Recognition of a Bacterial Pab87-Related C-Terminal Domain by a Nanobody

The target was a bacterial protein annotated as a peptidase S12 Pab87-related C-terminal domain-containing protein. The sequence studied may be one domain of it.

Target sequence: MRIDSKIYDAYVGQYELAPDFIITVSKEDNRLVAQAPGHPKIELLPESEIEFFVKEYDAQIMFVWSRNGEVTHSTIRLNGREAQAKKIK

The binder was a nanobody, a single antibody domain that recognizes its partner mainly through three loops, CDR1, CDR2 and CDR3. Its residues are numbered here sequentially along the chain.

Starting binder sequence: QVQLQESGGGLVQPGGSLRLSCAASGSTIDDHLVGWYRQVPGKERELVATIYGDGNTYFADSARGRFTISRGNAKNTVYLQMNNLKPEDTAVYYCWSLDIFTGSSRTWGQGTQVTVSS

A model of the two together, with the target as the first chain:
Amino acid sequence: MRIDSKIYDAYVGQYELAPDFIITVSKEDNRLVAQAPGHPKIELLPESEIEFFVKEYDAQIMFVWSRNGEVTHSTIRLNGREAQAKKIK
Amino acid sequence: QVQLQESGGGLVQPGGSLRLSCAASGSTIDDHLVGWYRQVPGKERELVATIYGDGNTYFADSARGRFTISRGNAKNTVYLQMNNLKPEDTAVYYCWSLDIFTGSSRTWGQGTQVTVSS
């Protein structure tokens, strides 16, 4: 699937899974990457404009847009369960 | 509320092995992210290894090939097997757990000292 990487600009930021476990999402060379505390950067691969997966893990992330046209949080799906990570920047 | 207790640290000669245990009480950590940090006094903590709820693992470069991380068959325990230990592995080792589904801060153990004397 081809995705216009301009949409990635809206996803860049910090996503709080816990107060001391904040995932940084950034854009590098038209690719979206995520980094957990102490871990290396990993690429988020698109399944759609809002849903991404990670090669290294059996995990998916979905970015959620507000009615105001901004991303407010992401939903992480792992082992059939969902967790929320609030966008704090 | 989960509480973590590390054990298995001690003094070992270079080339030796130790197995650290992280035992949880109060709540299960079987589906948590669980990891090990180590800290040399006066320095920042360094991630050593992580085991995910699905069993996948991550190792820092300094640990890859020498350390393994696993969940115990005896439930609510995570092990760090450290082989071919080197003086630079000397540190206090802390386990931590994160339940990504609650959004609460990570729980940390008290630490266990590993000393590799040359």

Every structure and every binding effect described here was computed, not measured in a laboratory.

The site on the target combined strands and loops. The strand residues L17, A18, F21, L78 and A83 offered greasy surface, and D58, R81 and E82 added charge. The loops contributed P19, D20, P37, G38, H39, P40, E56, Y57 and N79. In the starting model, the binder's CDR1 placed D31 in a salt bridge with the target's R81 and L33 against F21. In CDR2, T50 and Y52 hydrogen-bonded to H39, Y52 also bonded to and packed on Y57, N56 lay on Y57, and Y58 covered H39 and P40. The framework residue L47 rested on G38 and H39. In CDR3, L98 met F21, I100 met L17 and A83, F101 spread over R81, E82 and A83, and R106 engaged D20 and F21. Each candidate below altered the parent sequence, meaning the best design up to that point.

The first candidate carried N to D at position 56, in CDR2. The model said this replacement greatly weakened the interface with the target, and the parent sequence was kept. The binder's N56 had lain against the target's Y57, whereas D56 was given no reliable placement from which contacts could be read. A likely reason is that a charged carboxylate was less at ease against an aromatic ring than a neutral amide.

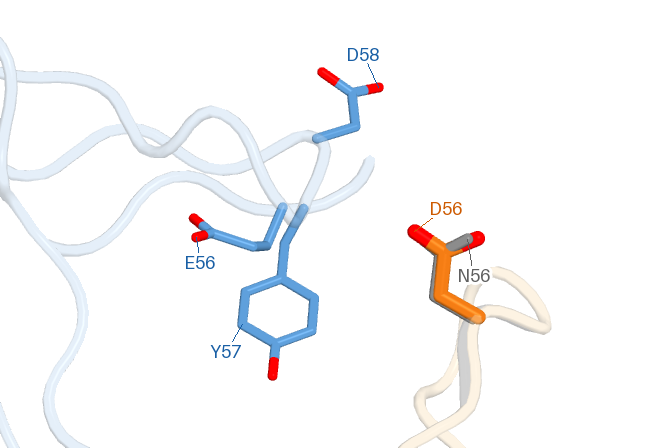
N to D at position 56, laid onto the earlier design's pose, with the old side chain in gray, the new one in orange, and the target's E56, Y57 and D58 in blue. Here and below, any dashes link polar atoms that lie close in one sampled model; a bond that most other predictions lack is treated as absent in the text.

The next candidate carried Y to T at position 58, also in CDR2. Set against the parent sequence, this variant was predicted to be a far weaker binder of the target, and it was dropped. Y58 had covered the target's H39 and P40 with its ring; the model could not settle on a dependable position for T58. Threonine is much smaller and has no ring, so the loss of covering surface probably mattered.

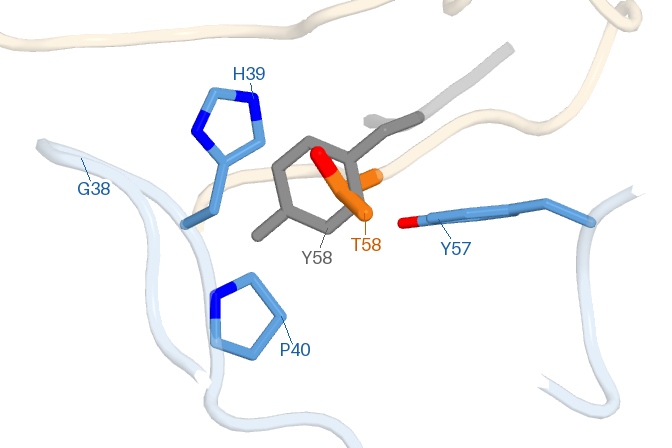
Y to T at position 58, with the target's G38, H39, P40 and Y57.

In CDR1, D was replaced by L at position 31. The expected consequence was weakened binding, by a plain margin, and the parent sequence stood. D31 had formed a salt bridge with the target's R81. Leucine carries no charge and could not have kept that pairing, which probably explains the result, although the modelled position of L31 was too uncertain to show what replaced it.

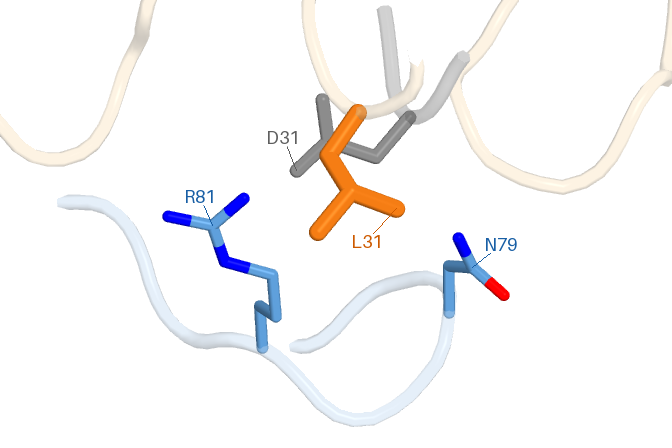
D to L at position 31, with the target's N79 and R81.

Another candidate carried Y to W at position 52, in CDR2. Its computed affinity came out ahead of the parent sequence, and W52 was carried forward. Y52 had hydrogen-bonded to the target's H39 and Y57 and packed on Y57. W52 kept a hydrogen bond to H39 but packed on F21, A36 and H39 instead. Nearby, the binder's D54 gained contact with L78, while L47 lost its contact with H39. The larger aromatic side chain probably repaid the lost tyrosine contacts by covering more of the greasy surface.

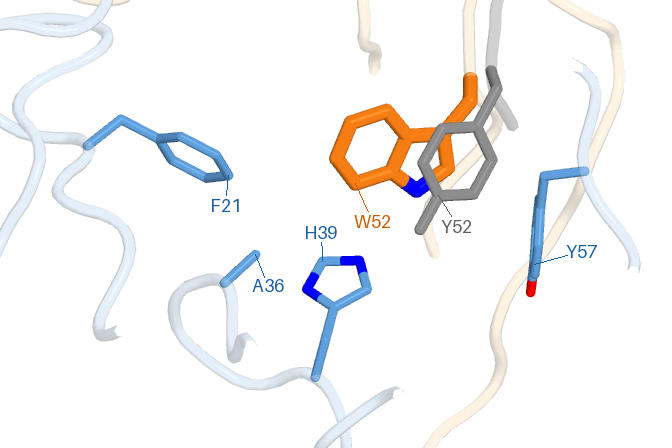
Y to W at position 52, with the target's F21, A36, H39 and Y57.

Two replacements came together next: D to Q at position 31 in CDR1 and F to Q at position 101 in CDR3. The binding outlook for the pair was strongly negative, and the parent sequence was retained. D31 had paired with the target's R81, and F101 had packed on R81, E82 and A83. Neither glutamine received a trustworthy placement. The pair gave up both a charge and an aromatic ring beside R81, but this candidate could not show how much each loss contributed.

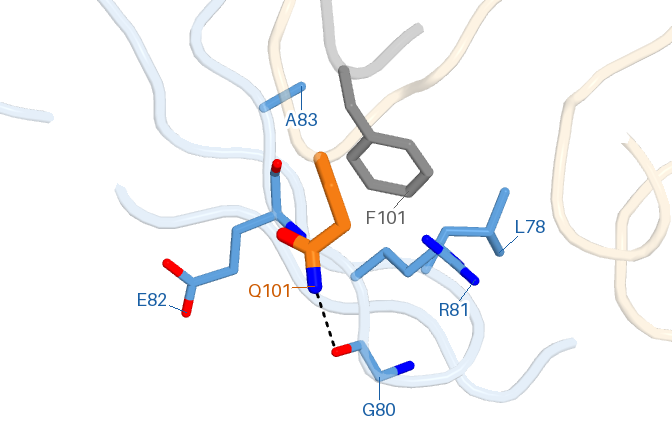
F to Q at position 101, with the target's L78, G80, R81, E82 and A83.

At position 100, in CDR3, I was replaced by A. With this change, binding to the target was predicted to be much poorer, so I100 stayed. Isoleucine had packed on the target's L17 and A83. Alanine is also nonpolar but far smaller, and it probably left part of that greasy surface uncovered. No firm pose was available to confirm this.

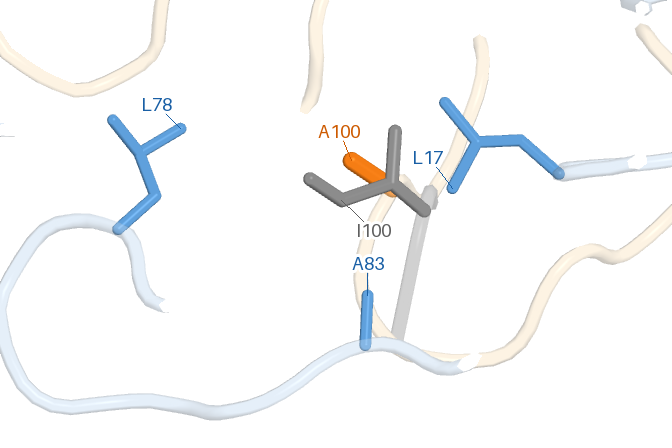
I to A at position 100, laid onto the earlier design's pose, with the target's L17, L78 and A83.

The following candidate carried L to Y at position 33, in CDR1. The model said that this replacement severely weakened the interface, and the parent sequence did not change. L33 had packed on the target's F21. Tyrosine is bulkier and brings a polar hydroxyl, either of which may have suited this spot poorly. The contacts could not separate the two, because Y33 had no well-defined position.

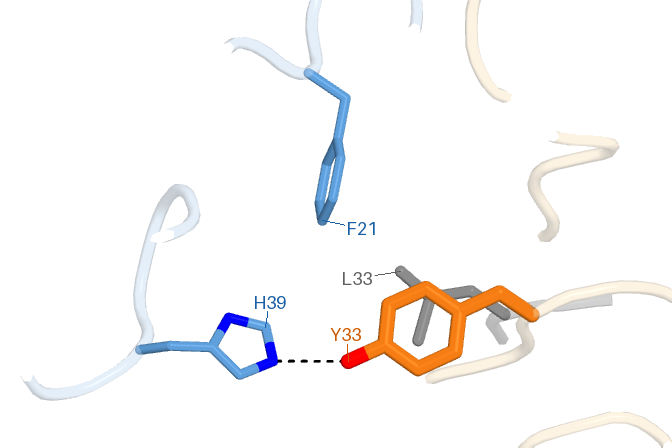
L to Y at position 33, with the target's F21 and H39.

A further pair joined N to K at position 56 in CDR2 with G to V at position 103 in CDR3. Set against the parent sequence, the double variant was predicted to be a far weaker binder, and neither change was kept. N56 had packed on the target's Y57, while G103 had only grazed L17, A18 and P19. Lysine brought a charge to the aromatic contact and valine brought bulk to a glycine position. Either might have done harm, and the model offered no clear placement for them.

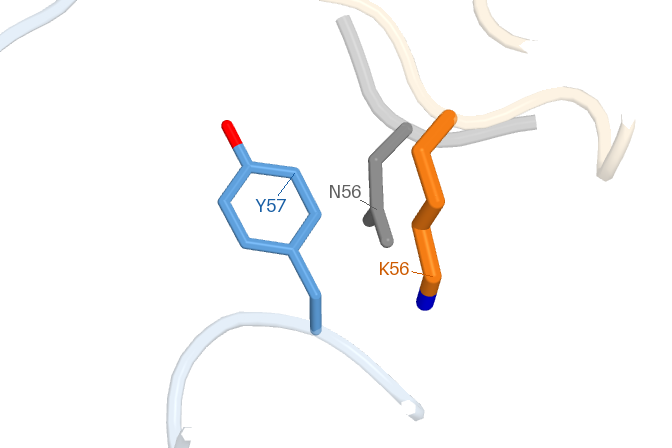
N to K at position 56, with the target's Y57.

F to W at position 101, in CDR3, was a swap of one aromatic residue for another. Its expected consequence was much weaker binding, and F101 remained. Phenylalanine had packed on the target's R81, E82 and A83. Tryptophan is larger and may have been too big for the space, but its position was not resolved well enough to test that inference.

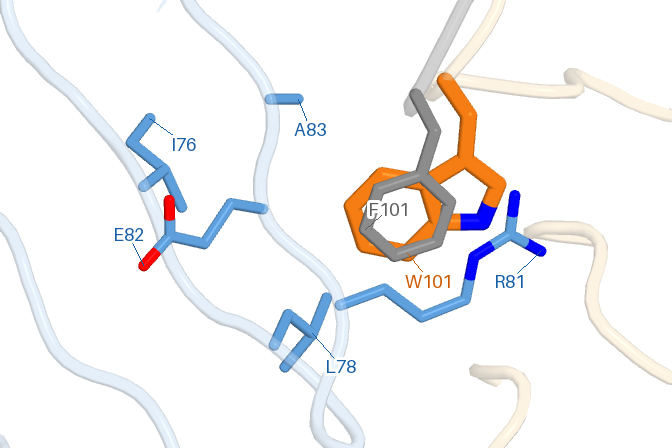
F to W at position 101, with the target's I76, L78, R81, E82 and A83.

F to R at position 101 was then combined with S to N at position 105, both in CDR3. The pair's computed affinity came out far behind the parent sequence, which was retained. F101 had packed on R81, E82 and A83, and S105 had made only slight contact with A18, P19 and D20. Arginine would have put a positive charge where the ring had met the target's own R81, a plausible source of repulsion. The share due to N105 was unknown, and neither new residue could be placed with assurance.

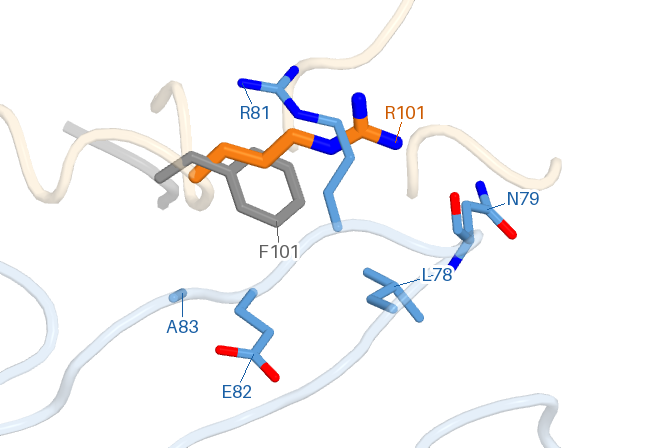
F to R at position 101, laid onto the earlier design's pose, with the target's L78, N79, R81, E82 and A83.

Position 100 was revisited with I to M. The binding outlook was strongly negative, and I100 was kept. Isoleucine had packed on the target's L17 and A83. Methionine is also greasy and not much different in size, so loss of hydrophobic character does not account for the result. Its longer, more flexible side chain may have fitted less well, but the contacts do not explain the outcome.

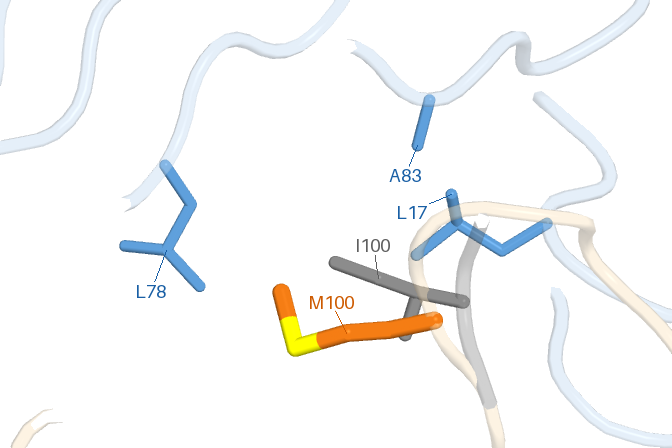
I to M at position 100, laid onto the earlier design's pose, with the target's L17, L78 and A83.

Next came D to P at position 54 in CDR2 together with R to N at position 106 in CDR3. With both changes made, binding was predicted to be much poorer, and the parent sequence stood. D54 had packed on the target's L78. R106 had formed a salt bridge with D20, hydrogen bonds through both its backbone and its side chain, and contacts with D20 and F21. Asparagine has no charge with which to keep the salt bridge, but proline changed CDR2 at the same time, so the fault could not be assigned. The contacts of the new pair remained unclear.

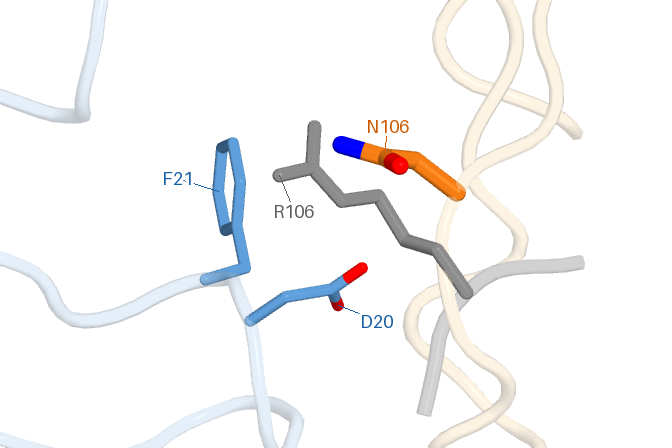
R to N at position 106, with the target's D20 and F21.

D to G at position 54, in CDR2, was then examined alone. The model said that this replacement left the interface about as strong as before, and the parent sequence was not updated. D54 had packed on the target's L78; G54 made only faint contact with N79, and W52 lost its hydrogen bond to H39. The near-equal result suggests that the aspartate side chain had been contributing little, since glycine has almost none.

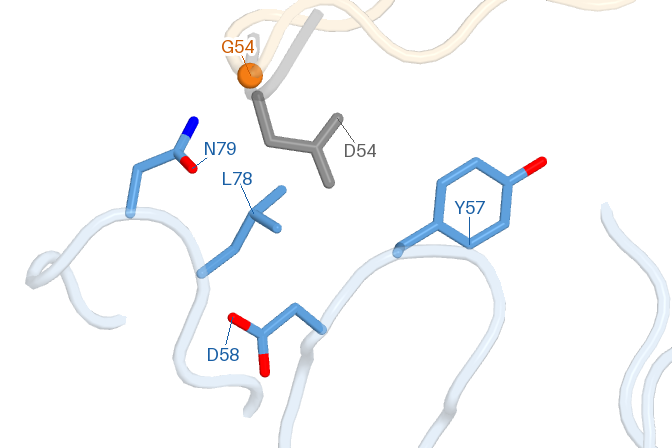
D to G at position 54, with the target's Y57, D58, L78 and N79.

D to N at position 54 was paired with N to I at position 56, both in CDR2. Set against the parent sequence, the double variant was predicted to be a stronger binder, and both changes were carried forward. D54 had touched L78; the N54 side chain instead hydrogen-bonded to the backbone of the target's Y57 and packed on N79. I56 packed on the Y57 ring, as N56 had done. A neutral amide and a greasy side chain probably suited these neighbors, though the two contributions were not separated.

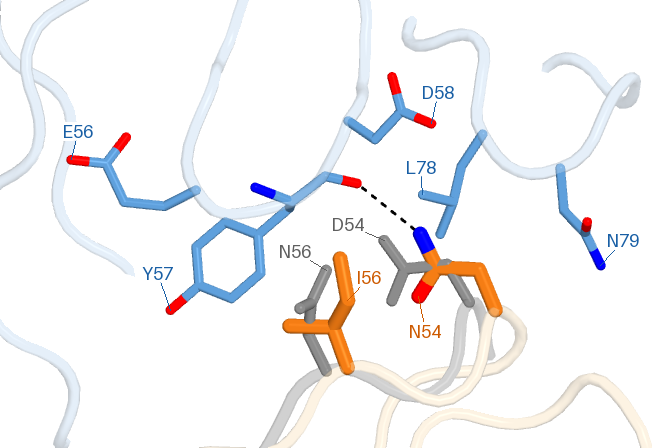
D to N at position 54 and N to I at position 56, with the target's E56, Y57, D58, L78 and N79.

At position 101, in CDR3, F was replaced by Y. The expected consequence was strengthened binding, and Y101 joined the parent sequence. Phenylalanine had packed on R81, E82 and A83. Tyrosine kept all three contacts, and its side chain added a hydrogen bond to the backbone of the target's L78. The binder's G53 also gained a backbone hydrogen bond to N79. The likely advantage was a polar group added to a ring of nearly the same size.

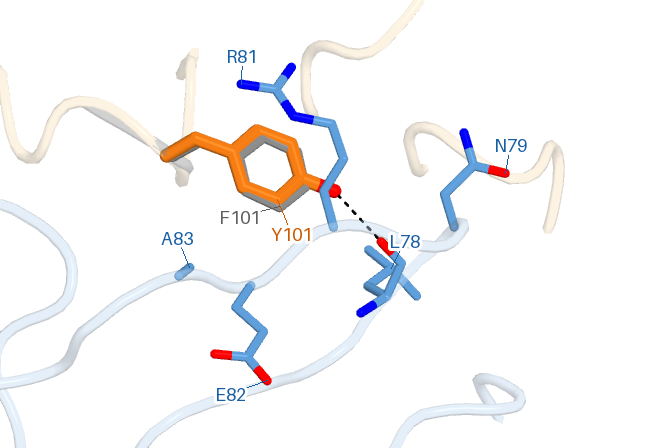
F to Y at position 101, with the target's L78, N79, R81, E82 and A83.

Two neighbors in CDR3 then changed at once: I to V at position 100 and Y to M at position 101. The pair's computed affinity came out far behind, and the parent sequence was kept. I100 had packed on L17, L78 and A83, while Y101 had held R81, E82 and A83 and bonded to the backbone of L78. Methionine has neither a ring nor a hydroxyl, and valine is slightly smaller than isoleucine. Which change cost more was not isolated, and the modelled interface was too uncertain to read.

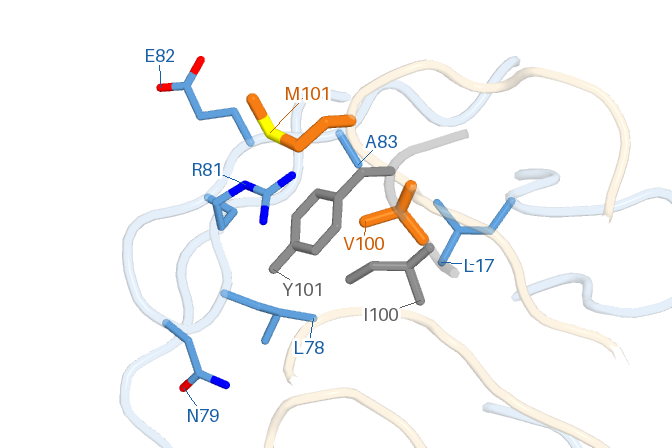
I to V at position 100 and Y to M at position 101, with the target's L17, L78, N79, R81, E82 and A83.

G to P at position 53 in CDR2 was joined with R to G at position 106 in CDR3. The binding outlook for the pair was positive, and both replacements were adopted. P53 kept the backbone hydrogen bond to the target's N79 and added packing on L78. G106 lost the arginine's salt bridge and side-chain contacts but kept its backbone hydrogen bond to D20. Elsewhere, W96 gained a hydrogen bond to D20 and packing on F21, and W52 gained contact with F21, while I100 lost contact with A83. The new contacts probably outweighed the lost charge pairing, but the pair could not show which replacement was responsible.

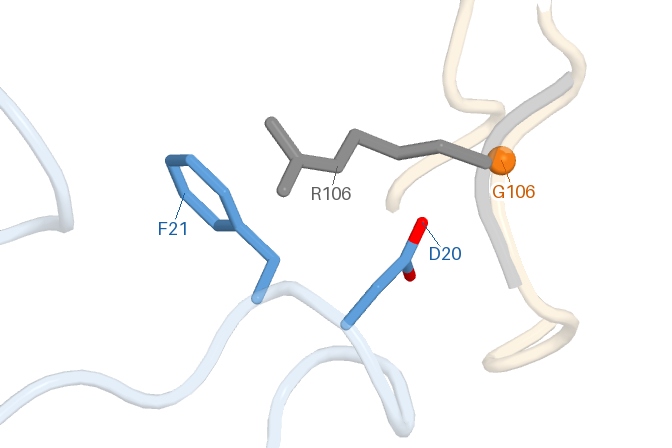
R to G at position 106, with the target's D20 and F21.

This last parent sequence was the best design overall, and it was predicted to bind far better than the starting one. It differed from the start by Y52W, G53P, D54N, N56I, F101Y and R106G.

Best binder sequence: QVQLQESGGGLVQPGGSLRLSCAASGSTIDDHLVGWYRQVPGKERELVATIWPNGITYFADSARGRFTISRGNAKNTVYLQMNNLKPEDTAVYYCWSLDIYTGSSGTWGQGTQVTVSS

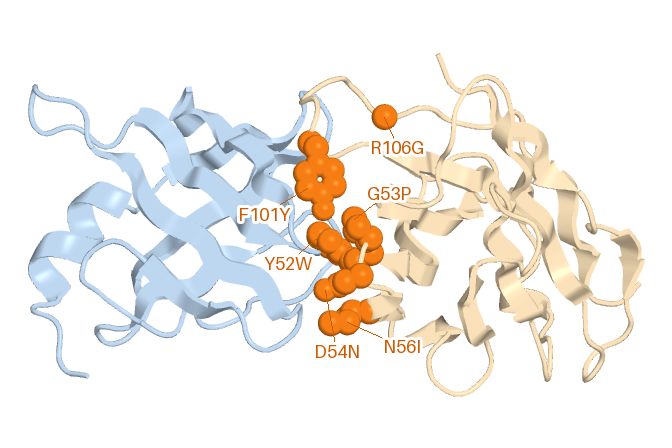
The whole final complex, with the target in pale blue, the binder in pale orange, and the side chains that differ from the start shown as orange spheres.

Taken together, the predictions favored a binder that covered the target's greasy patch closely and placed a few polar groups at its edges. In CDR1, they favored an acid at position 31 to pair with the target's R81, and leucine at position 33 against F21; tyrosine there fared much worse. In CDR2, they favored tryptophan at position 52 over F21 and its surroundings, and tyrosine at position 58 over H39 and P40. Proline at position 53 and asparagine at position 54 appeared only in successful pairs, so their separate value stayed open. At position 56, isoleucine belonged to a successful pair, aspartate failed alone, and lysine failed beside another change, so a neutral side chain on Y57 looked the safer choice.

In CDR3, the predictions favored isoleucine at position 100, where alanine and methionine each failed alone and valine failed in a pair. Position 101 wanted an aromatic ring of the right size: tyrosine improved on phenylalanine, tryptophan was much worse, and glutamine, arginine and methionine all appeared in failed pairs. Position 106 was less settled. Asparagine failed beside one change and glycine succeeded beside another, so the arginine's salt bridge with D20 did not seem indispensable once W96 could reach that residue. What the predictions advised against was removing the charge opposite R81, shrinking the side chains that covered the greasy patch, and assuming that a chemically similar residue would fit equally well.